# Tuning a minibinder against a fungal YEATS domain

The surface covered by this binder runs along an exposed β-strand edge on the YEATS domain of the protein AF-9 homolog from Gibberella zeae. Beside the strand lies an aromatic patch bordered by a charged loop, and near one end sits a short helix.

Target sequence: RVKLTQVRRPFIVGSTAKPFSDTNPRPAGIPDNHTHSWQVFVKGLDDTDITYWLRRVQFKLHESIPNYVRMVEGEPGKPFTVEETGWGEFDITIKLYYVNDSGEKPQTLYHYLRLHPYGRNEEEKQAMISSNGEICSWSYEEQLFNEPYEVFYNLLTQG

Starting binder, 63 residues: QRLSIDELKERVLRAIARDHGVDLEDVIVIGAEEHDPEALRDPDDPDSRTERRSFTLTLFPAQ

Here is the predicted structure of the unmutated complex.
């Protein structure tokens, strides 16, 4: 382990949601009460690759959703993403699994899935119309590696 | 170089605008929440020495 050393890496946990409309049609075969398409993701800030330190992400959705535990393996250059349809807002539990040689313990985060804009002033109402009801919720996070193993430290700092 | 929280918020806003192909001035933030560093401490690792920064932006990415 590299003593007295910390490495910080920024990342994003986020979601975007759109109501069904002429520009976002309902997929075939979904429940009649679903009102939105949405996605949740974990990715690097400014599209930087994070799969060199993050191997896998578990997204635990609402228990009413079929196969609500989703495991997404890293693919270089791609976000970790789950796409779904639904009608409700809930907390998504996100568990981060680091690359095998890291020796880092899994970490747990939470992300609130936002579907509803709940308009406010006139500027916000106009923006909602222009976005066709699309709403984004992005969380900035910092991954901290305390005293990493030397091999992992070299991987993190070589860029 | 470590940016301030306000500088990080601006950088995240620029990233959102870029991701949606919209101008930054057309993005409307409807919520901004900074998370308490003490609340971010991992309960399963009480000896973790972390000063992690976290915030959430909620917005309309106007087309």
């Amino acid at each position: 382990r590299v003593k007295l050393t910390q490495v910080r890496r920024p990342f994003i946990v986020g979601s975007t949601a759109k109501p069904f409309s002429d520009t976002n049609p309902r997929p075939a075969g979904i429940p009649d009460n679903h009102t939105h398409s949405w996605q949740v993701f974990v990715k690097g800030l400014d599209d930087t690759d994070i799969t060199y330190w993050l191997r896998r992400v578990q997204f635990k959705l609402h228990e009413s959703i079929p196969n609500y535990v989703r495991m997404v393996e890293g693919e270089p250059g791609k976000p970790f993403t789950v796409e779904e349809t639904g009608w409700g807002e809930f907390d998504i539990t996100i568990k981060l699994y680091y690359v095998n040689d890291s020796g880092e313990k899994p970490q747990t985060l939470y992300h609130y899935l936002r579907l509803h804009p709940y308009g406010r002033n006139e500027e916000e109402k106009q923006a909602m119309i222009s976005s066709n009801g699309e709403i984004c919720s992005w969380s900035y996070e910092e991954q901290l590696f305390n005293e990493p193993y030397e091999v992992f430290y070299n991987l993190l700092t070589q860029g | 170089q470590r940016l301030s929280i306000d500088e990080l918020k601006e950088r995240v806003l620029r990233a959102i605008a870029r991701d949606h192909g919209v101008d930054l001035e057309d993005v409307i933030v409807i919520g901004a929440e900074e998370h308490d560093p003490e609340a971010l401490r991992d309960p399963d690792d009480p000896d973790s020495r972390t000063e992690r920064r976290s915030f959430t932006l909620t917005l309309f990415p106007a087309q």

The starting binder laid its second strand along target residues C136 to E142. Its helix covered target W138 and Y140, next to the K43–D47 stretch, while binder F60 rested against the target helix at A127 and M128.

All structures and binding effects here are computational predictions, with no experimental measurement behind them. Each candidate was built from and compared with the working design, meaning the best so far. Mutations always refer to the binder.

## Candidate 1: R2E/A15D

The calculation was indifferent to R2E/A15D. Replacing the small alanine with aspartate added a salt bridge to target K43 and a hydrogen bond to the backbone of target D46, although close to acidic side chains. Meanwhile, binder position 2 lost its contacts with target R8 and E142. Gains and losses may have cancelled, and the start remained the working design.

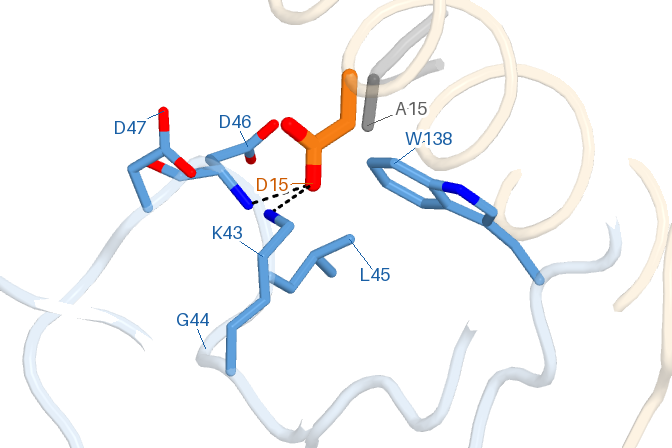
A15D near target K43, D46 and W138, with the old side chain gray, the new one orange and target residues blue. Throughout, dashed lines are the polar contacts of just the one model drawn; the discussion ignores those that don't recur across predictions.

## Candidate 2: A15D/T50I

A15D/T50I was favored by the calculation and became the working design. Binder D15 again paired with target K43, taking over from binder D19. Where T50 had only grazed target L144, isoleucine nestled among target Y98, E104, Q107, Q143 and F145. That added burial is a plausible source of the gain, though T50I was never tested alone.

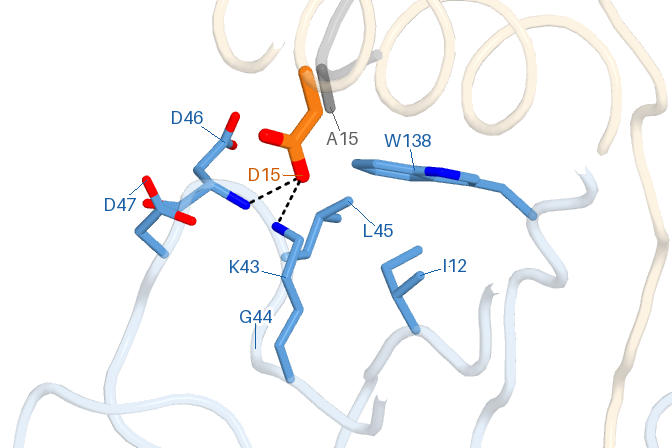
A15D among target K43, L45, D46, D47 and W138.

## Candidate 3: F60V/Q63L

F60V/Q63L made no appreciable difference. Valine still touched target A127 and M128 but fell short of P117, E124 and I135, which the ring had reached. Binder L63 preserved the backbone hydrogen bond to target S130. A smaller nonpolar residue at position 60 appeared sufficient.

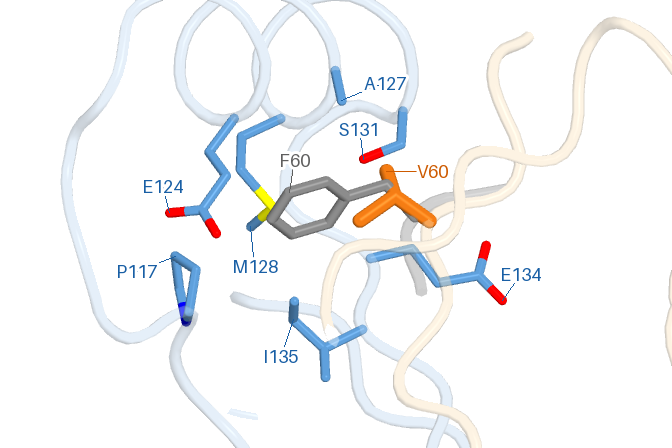
F60V beside target P117, A127, M128 and I135.

## Candidate 4: D15Y/T56V

D15Y/T56V came out level with the working design. Tyrosine spread across target I12, W138 and the charged loop, hydrogen bonding to G44 and D47, while binder D19 recovered the salt bridge to target K43. Valine traded a hydrogen bond to target S139 for simple packing. The broader contact at position 15 brought no net predicted benefit in this pairing.

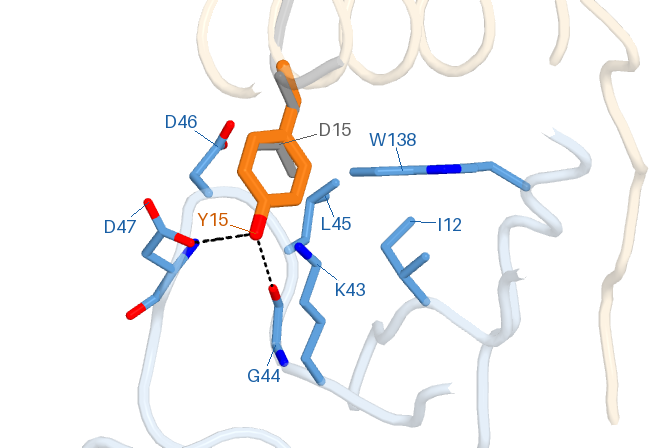
D15Y with target I12, K43, G44, D47 and W138.

## Candidate 5: R11Y/F60E

The calculation strongly disfavored R11Y/F60E. Glutamate found a salt bridge to target R120 but abandoned the whole patch that phenylalanine had covered, including A127, M128 and I135. Binder Y11 leaned on target L45 and lost arginine's salt bridge to target D46. Uncovering the nonpolar patch probably hurt, although either mutation could have contributed.

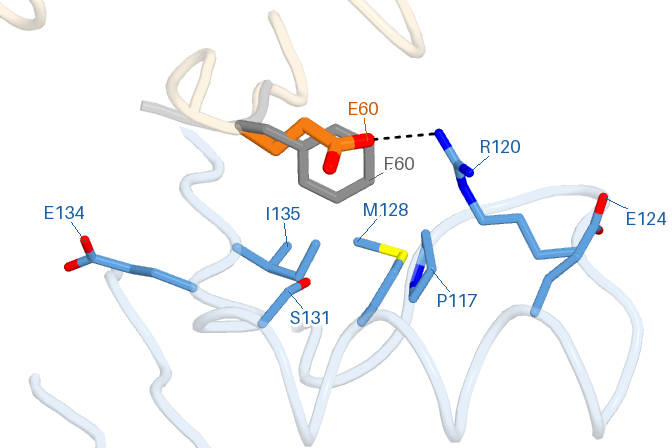
F60E near target R120, E124, M128 and I135.

## Candidate 6: I30Y/S54R/T56I

I30Y/S54R/T56I was heavily disfavored. Binder S54 and T56 had hydrogen bonded to target Y140, E141 and S139. Arginine instead formed a salt bridge with target E141 and reached the Y110 backbone, while I56 made almost no contact. Binder Y30 added contacts with target R120 and A127. Small polar side chains may fit this stretch of the strand better.

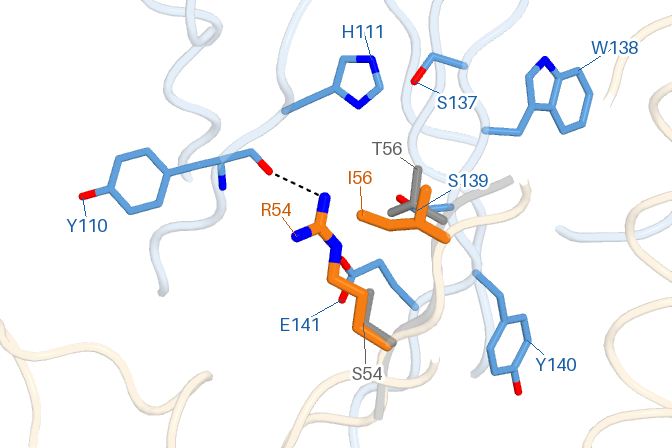
S54R/T56I alongside target Y110, S139, Y140 and E141.

## Candidate 7: E51H/F60L

E51H/F60L was neither favored nor disfavored. Histidine reproduced glutamate's backbone pairing with target L144 and its hydrogen bond to N146. Leucine covered target A127, M128 and I135, giving up P117 and E124. Both replacements seem to have preserved the chemistry that mattered, but neither was carried forward here.

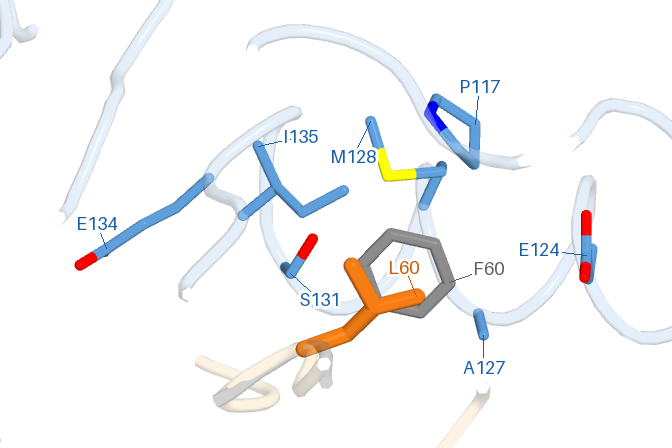
F60L facing target A127, M128 and I135.

## Candidate 8: E51L/R53Y/F55I

The calculation disfavored E51L/R53Y/F55I by a wide margin. Backbone pairing survived at all the mutated positions, and isoleucine still lay against target Y140. However, position 51 lost its hydrogen bond to target N146, and position 53 its salt bridge to target E142. Strand pairing alone was apparently not enough without suitable side chains.

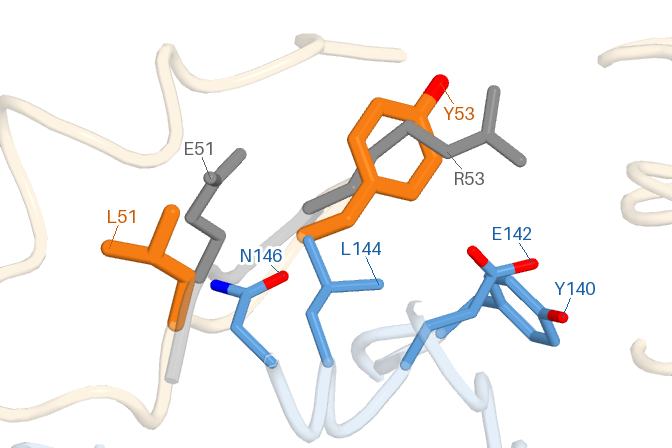
E51L/R53Y opposite target E142, L144 and N146.

## Candidate 9: D19Y/E51A/R52L

D19Y/E51A/R52L was disfavored. Tyrosine gained contacts with target Q39, F41 and K43, but alanine lost both the backbone pairing with target L144 and the bond to N146. Leucine gave up arginine's contact with target L109 and its salt bridge to E141. The losses along the binder's strand probably outweighed any gain on its helix.

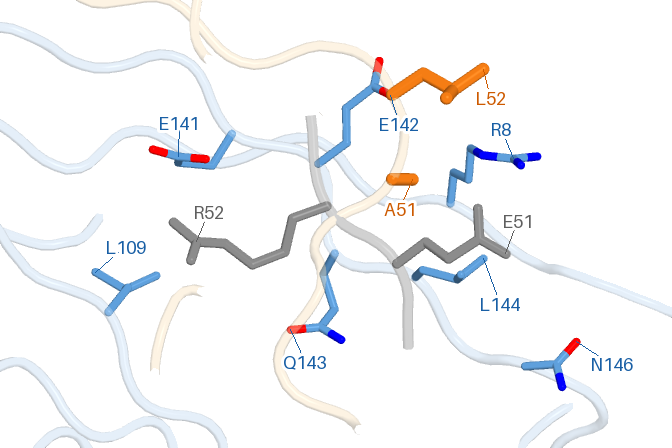
E51A/R52L near target L109, E141, L144 and N146.

## Candidate 10: I16V/D42N/E51D

The calculation slightly favored I16V/D42N/E51D, and all three mutations entered the working design. Valine stayed against target W138, and aspartate kept the bonds to target L144 and N146. Asparagine added a hydrogen bond to the backbone of target P106, while nearby binder D44 engaged target K95 and T108. A better seated loop might explain the small gain, but no mutation can be credited individually.

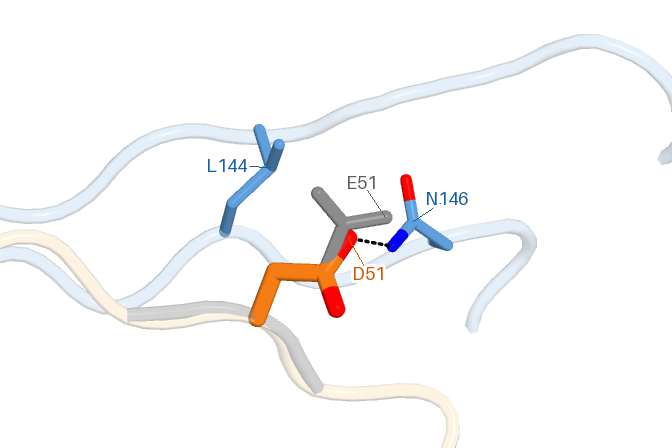
E51D beside target L144 and N146.

## Candidate 11: D45N/L59V

With D45N/L59V, the prediction was essentially unchanged. Asparagine touched target K105 as aspartate had. Valine maintained the backbone pairing with target C136 and added some side-chain contact there. Both are conservative substitutions, which fits the flat result.

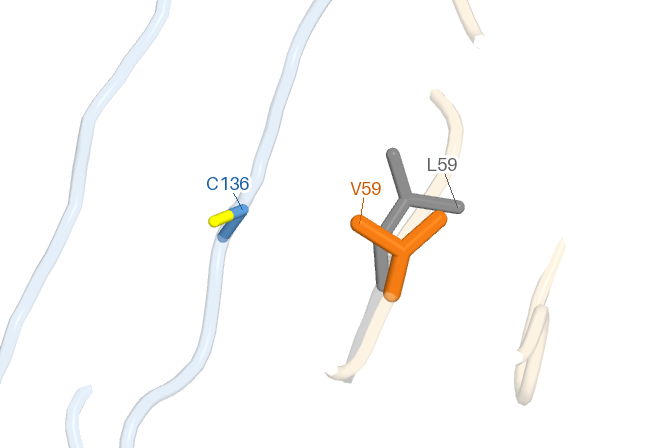
L59V next to target C136.

## Candidate 12: V16L/T56S/L59N

V16L/T56S/L59N was strongly disfavored, and the binder shifted on the target. Position 59 lost its backbone pairing with target C136, with asparagine lying against target E124, A127 and M128 instead. Serine did not retain the hydrogen bond to target S139. Although binder L16 reached more of the surface around target W138, the loosened strand likely mattered more.

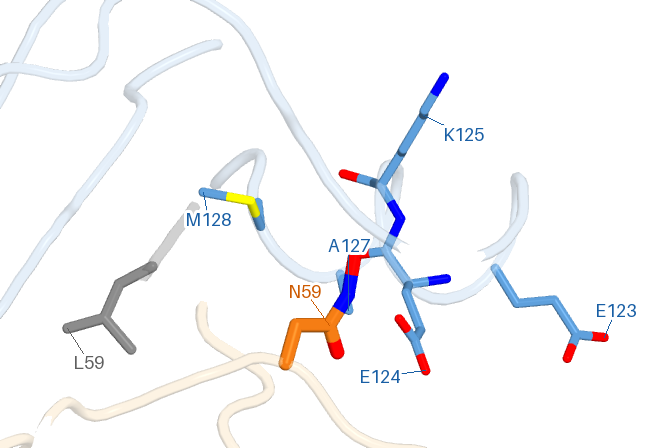
L59N near target E124, A127 and M128, with the old binder laid onto the new pose.

## Candidate 13: N42D/D45N

The calculation showed no preference for or against N42D/D45N. Restoring aspartate kept the hydrogen bond to the backbone of target T108 and dropped the one to P106, which binder N45 now supplied. Binder D44 lost its salt bridge to target K95. This loop seemed able to rearrange its polar contacts at little cost.

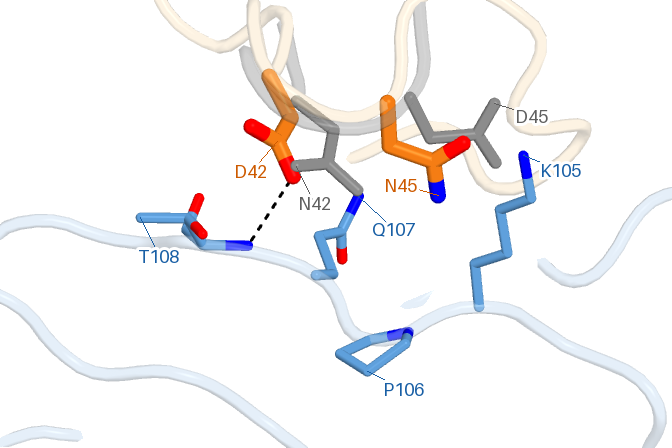
N42D/D45N along target K105, P106, Q107 and T108.

## Candidate 14: P43Y/D51L/F60K

P43Y/D51L/F60K was sharply disfavored by the calculation. Tyrosine gained a hydrogen bond to target Y110, but leucine lost the bond to target N146 and switched its backbone partner from L144 to E142. Lysine held on to target M128 while releasing E134 and I135. The result echoed earlier candidates with leucine at 51 or a charge at 60, without separating those effects.

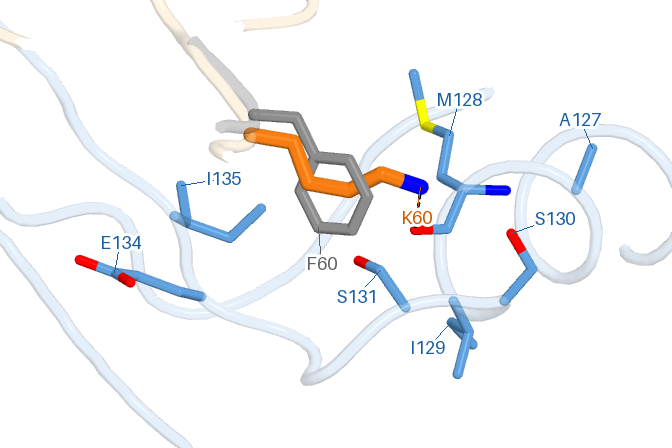
F60K among target A127, M128, E134 and I135.

## Candidate 15: N42T/R53I

The calculation disfavored N42T/R53I. Threonine lost asparagine's hydrogen bonds to the backbone of target P106 and T108. Isoleucine preserved the strand pairing and touched target L144, but could not replace arginine's salt bridge to target E142. Either loss of polar contact could account for the decline.

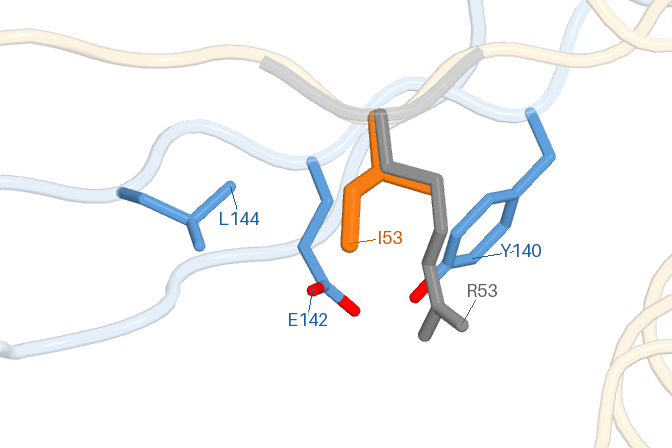
R53I opposite target Y140, E142 and L144.

## Candidate 16: N42T/T56L

N42T/T56L was disfavored by a large margin. This time binder T42 hydrogen bonded to target Q107, though the neighboring loop residues lost their hold on target K95, K105 and T108. Leucine at 56 exchanged the hydrogen bond to target S139 for contact with S137. As with T56I, a bulkier nonpolar residue may have suited this site poorly, but N42T could share the blame.

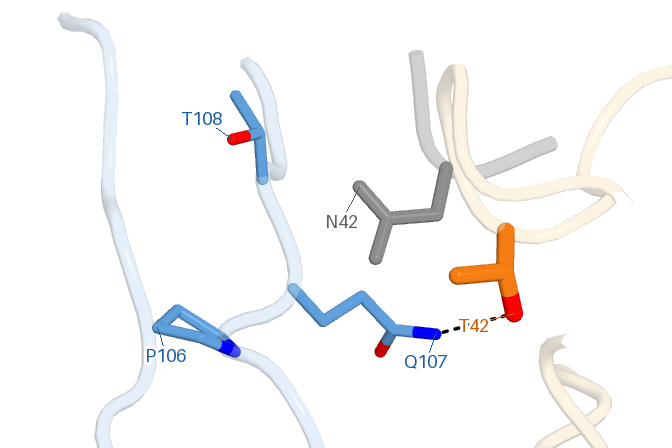
N42T beside target P106, Q107 and T108.

## Candidate 17: R53H/F60L

R53H/F60L roughly tied with the working design. Histidine replaced the salt bridge to target E142 with a hydrogen bond, and leucine covered target P117, A127, M128 and I135. Set beside the tyrosine and isoleucine variants, this suggests that position 53 benefits from a polar link to target E142, even without a full charge.

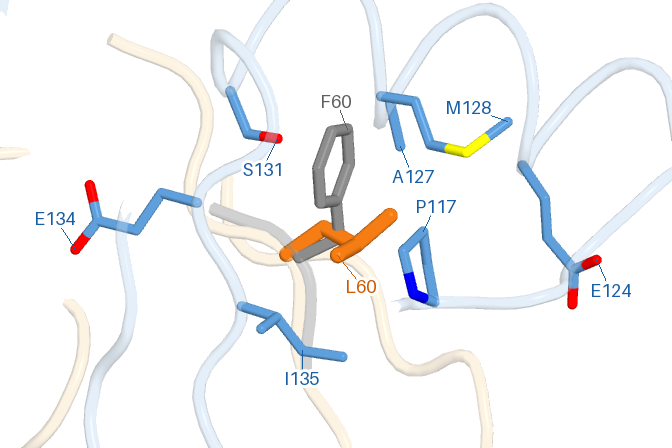
F60L with target P117, A127, M128 and I135.

## Candidate 18: D19V/F60L

D19V/F60L was slightly favored, and both mutations were kept. Valine stayed on target W138 and removed a negative charge near target D47, while the salt bridge to target K43 passed from binder D19 to D15. Leucine again covered target A127, M128 and I135. Since earlier candidates with F60L had been neutral, reduced repulsion at position 19 is a reasonable but unproven explanation.

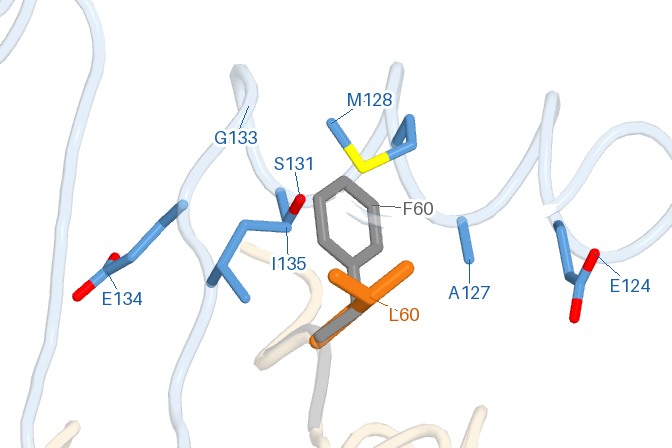
F60L near target A127, M128, E134 and I135.

## The final design

Candidate 18 was the best overall, and the calculation strongly favored it over the start. It carried A15D/I16V/D19V/D42N/T50I/E51D/F60L, and its interface was predicted with confidence.

Final sequence: QRLSIDELKERVLRDVARVHGVDLEDVIVIGAEEHDPEALRNPDDPDSRIDRRSFTLTLLPAQ

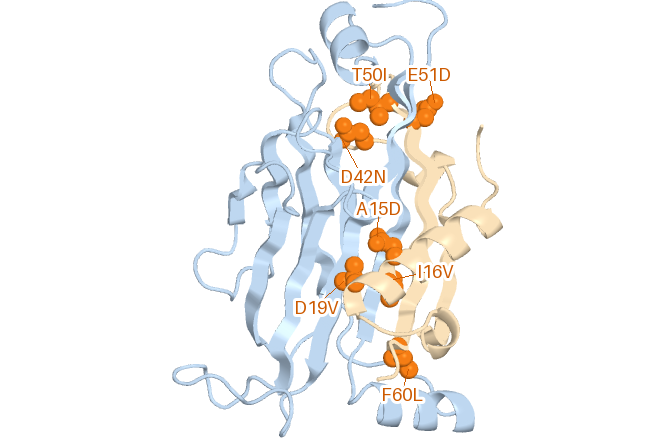
The final complex, with the target pale blue, the binder pale orange and side chains that differ from the start as orange spheres.

## What this target wants from a binder

The predictions favor a binder strand paired with the target's exposed edge, running from binder position 51 at target L144 to position 59 at target C136. Because mutations always came in groups, the side-chain preferences along it are inferences. Position 51 suits a hydrogen-bonding partner for target N146, such as aspartate, glutamate or histidine. Arginine at 52 and arginine or histidine at 53 complement target E141 and E142. Serine at 54 and threonine at 56 fit the middle of the strand, with valine tolerated at 56.

Near the strand's ends, the predictions favor nonpolar residues: isoleucine at 50 against target Y98 and F145, leucine or valine at 59, and leucine, phenylalanine or valine at 60 against target M128. The binder's helix does well with valines over target W138 and aspartate at 15 beside target K43. In the binder's loop, asparagine or aspartate at 42 reaches the backbone of target T108.

The changes to avoid are those that recurred in disfavored candidates: a charge at 60, a nonpolar residue at 51, loss of the polar link at 53, leucine or isoleucine at 56, and threonine at 42. Extra contacts elsewhere did not rescue predicted binding when the strand pairing came apart.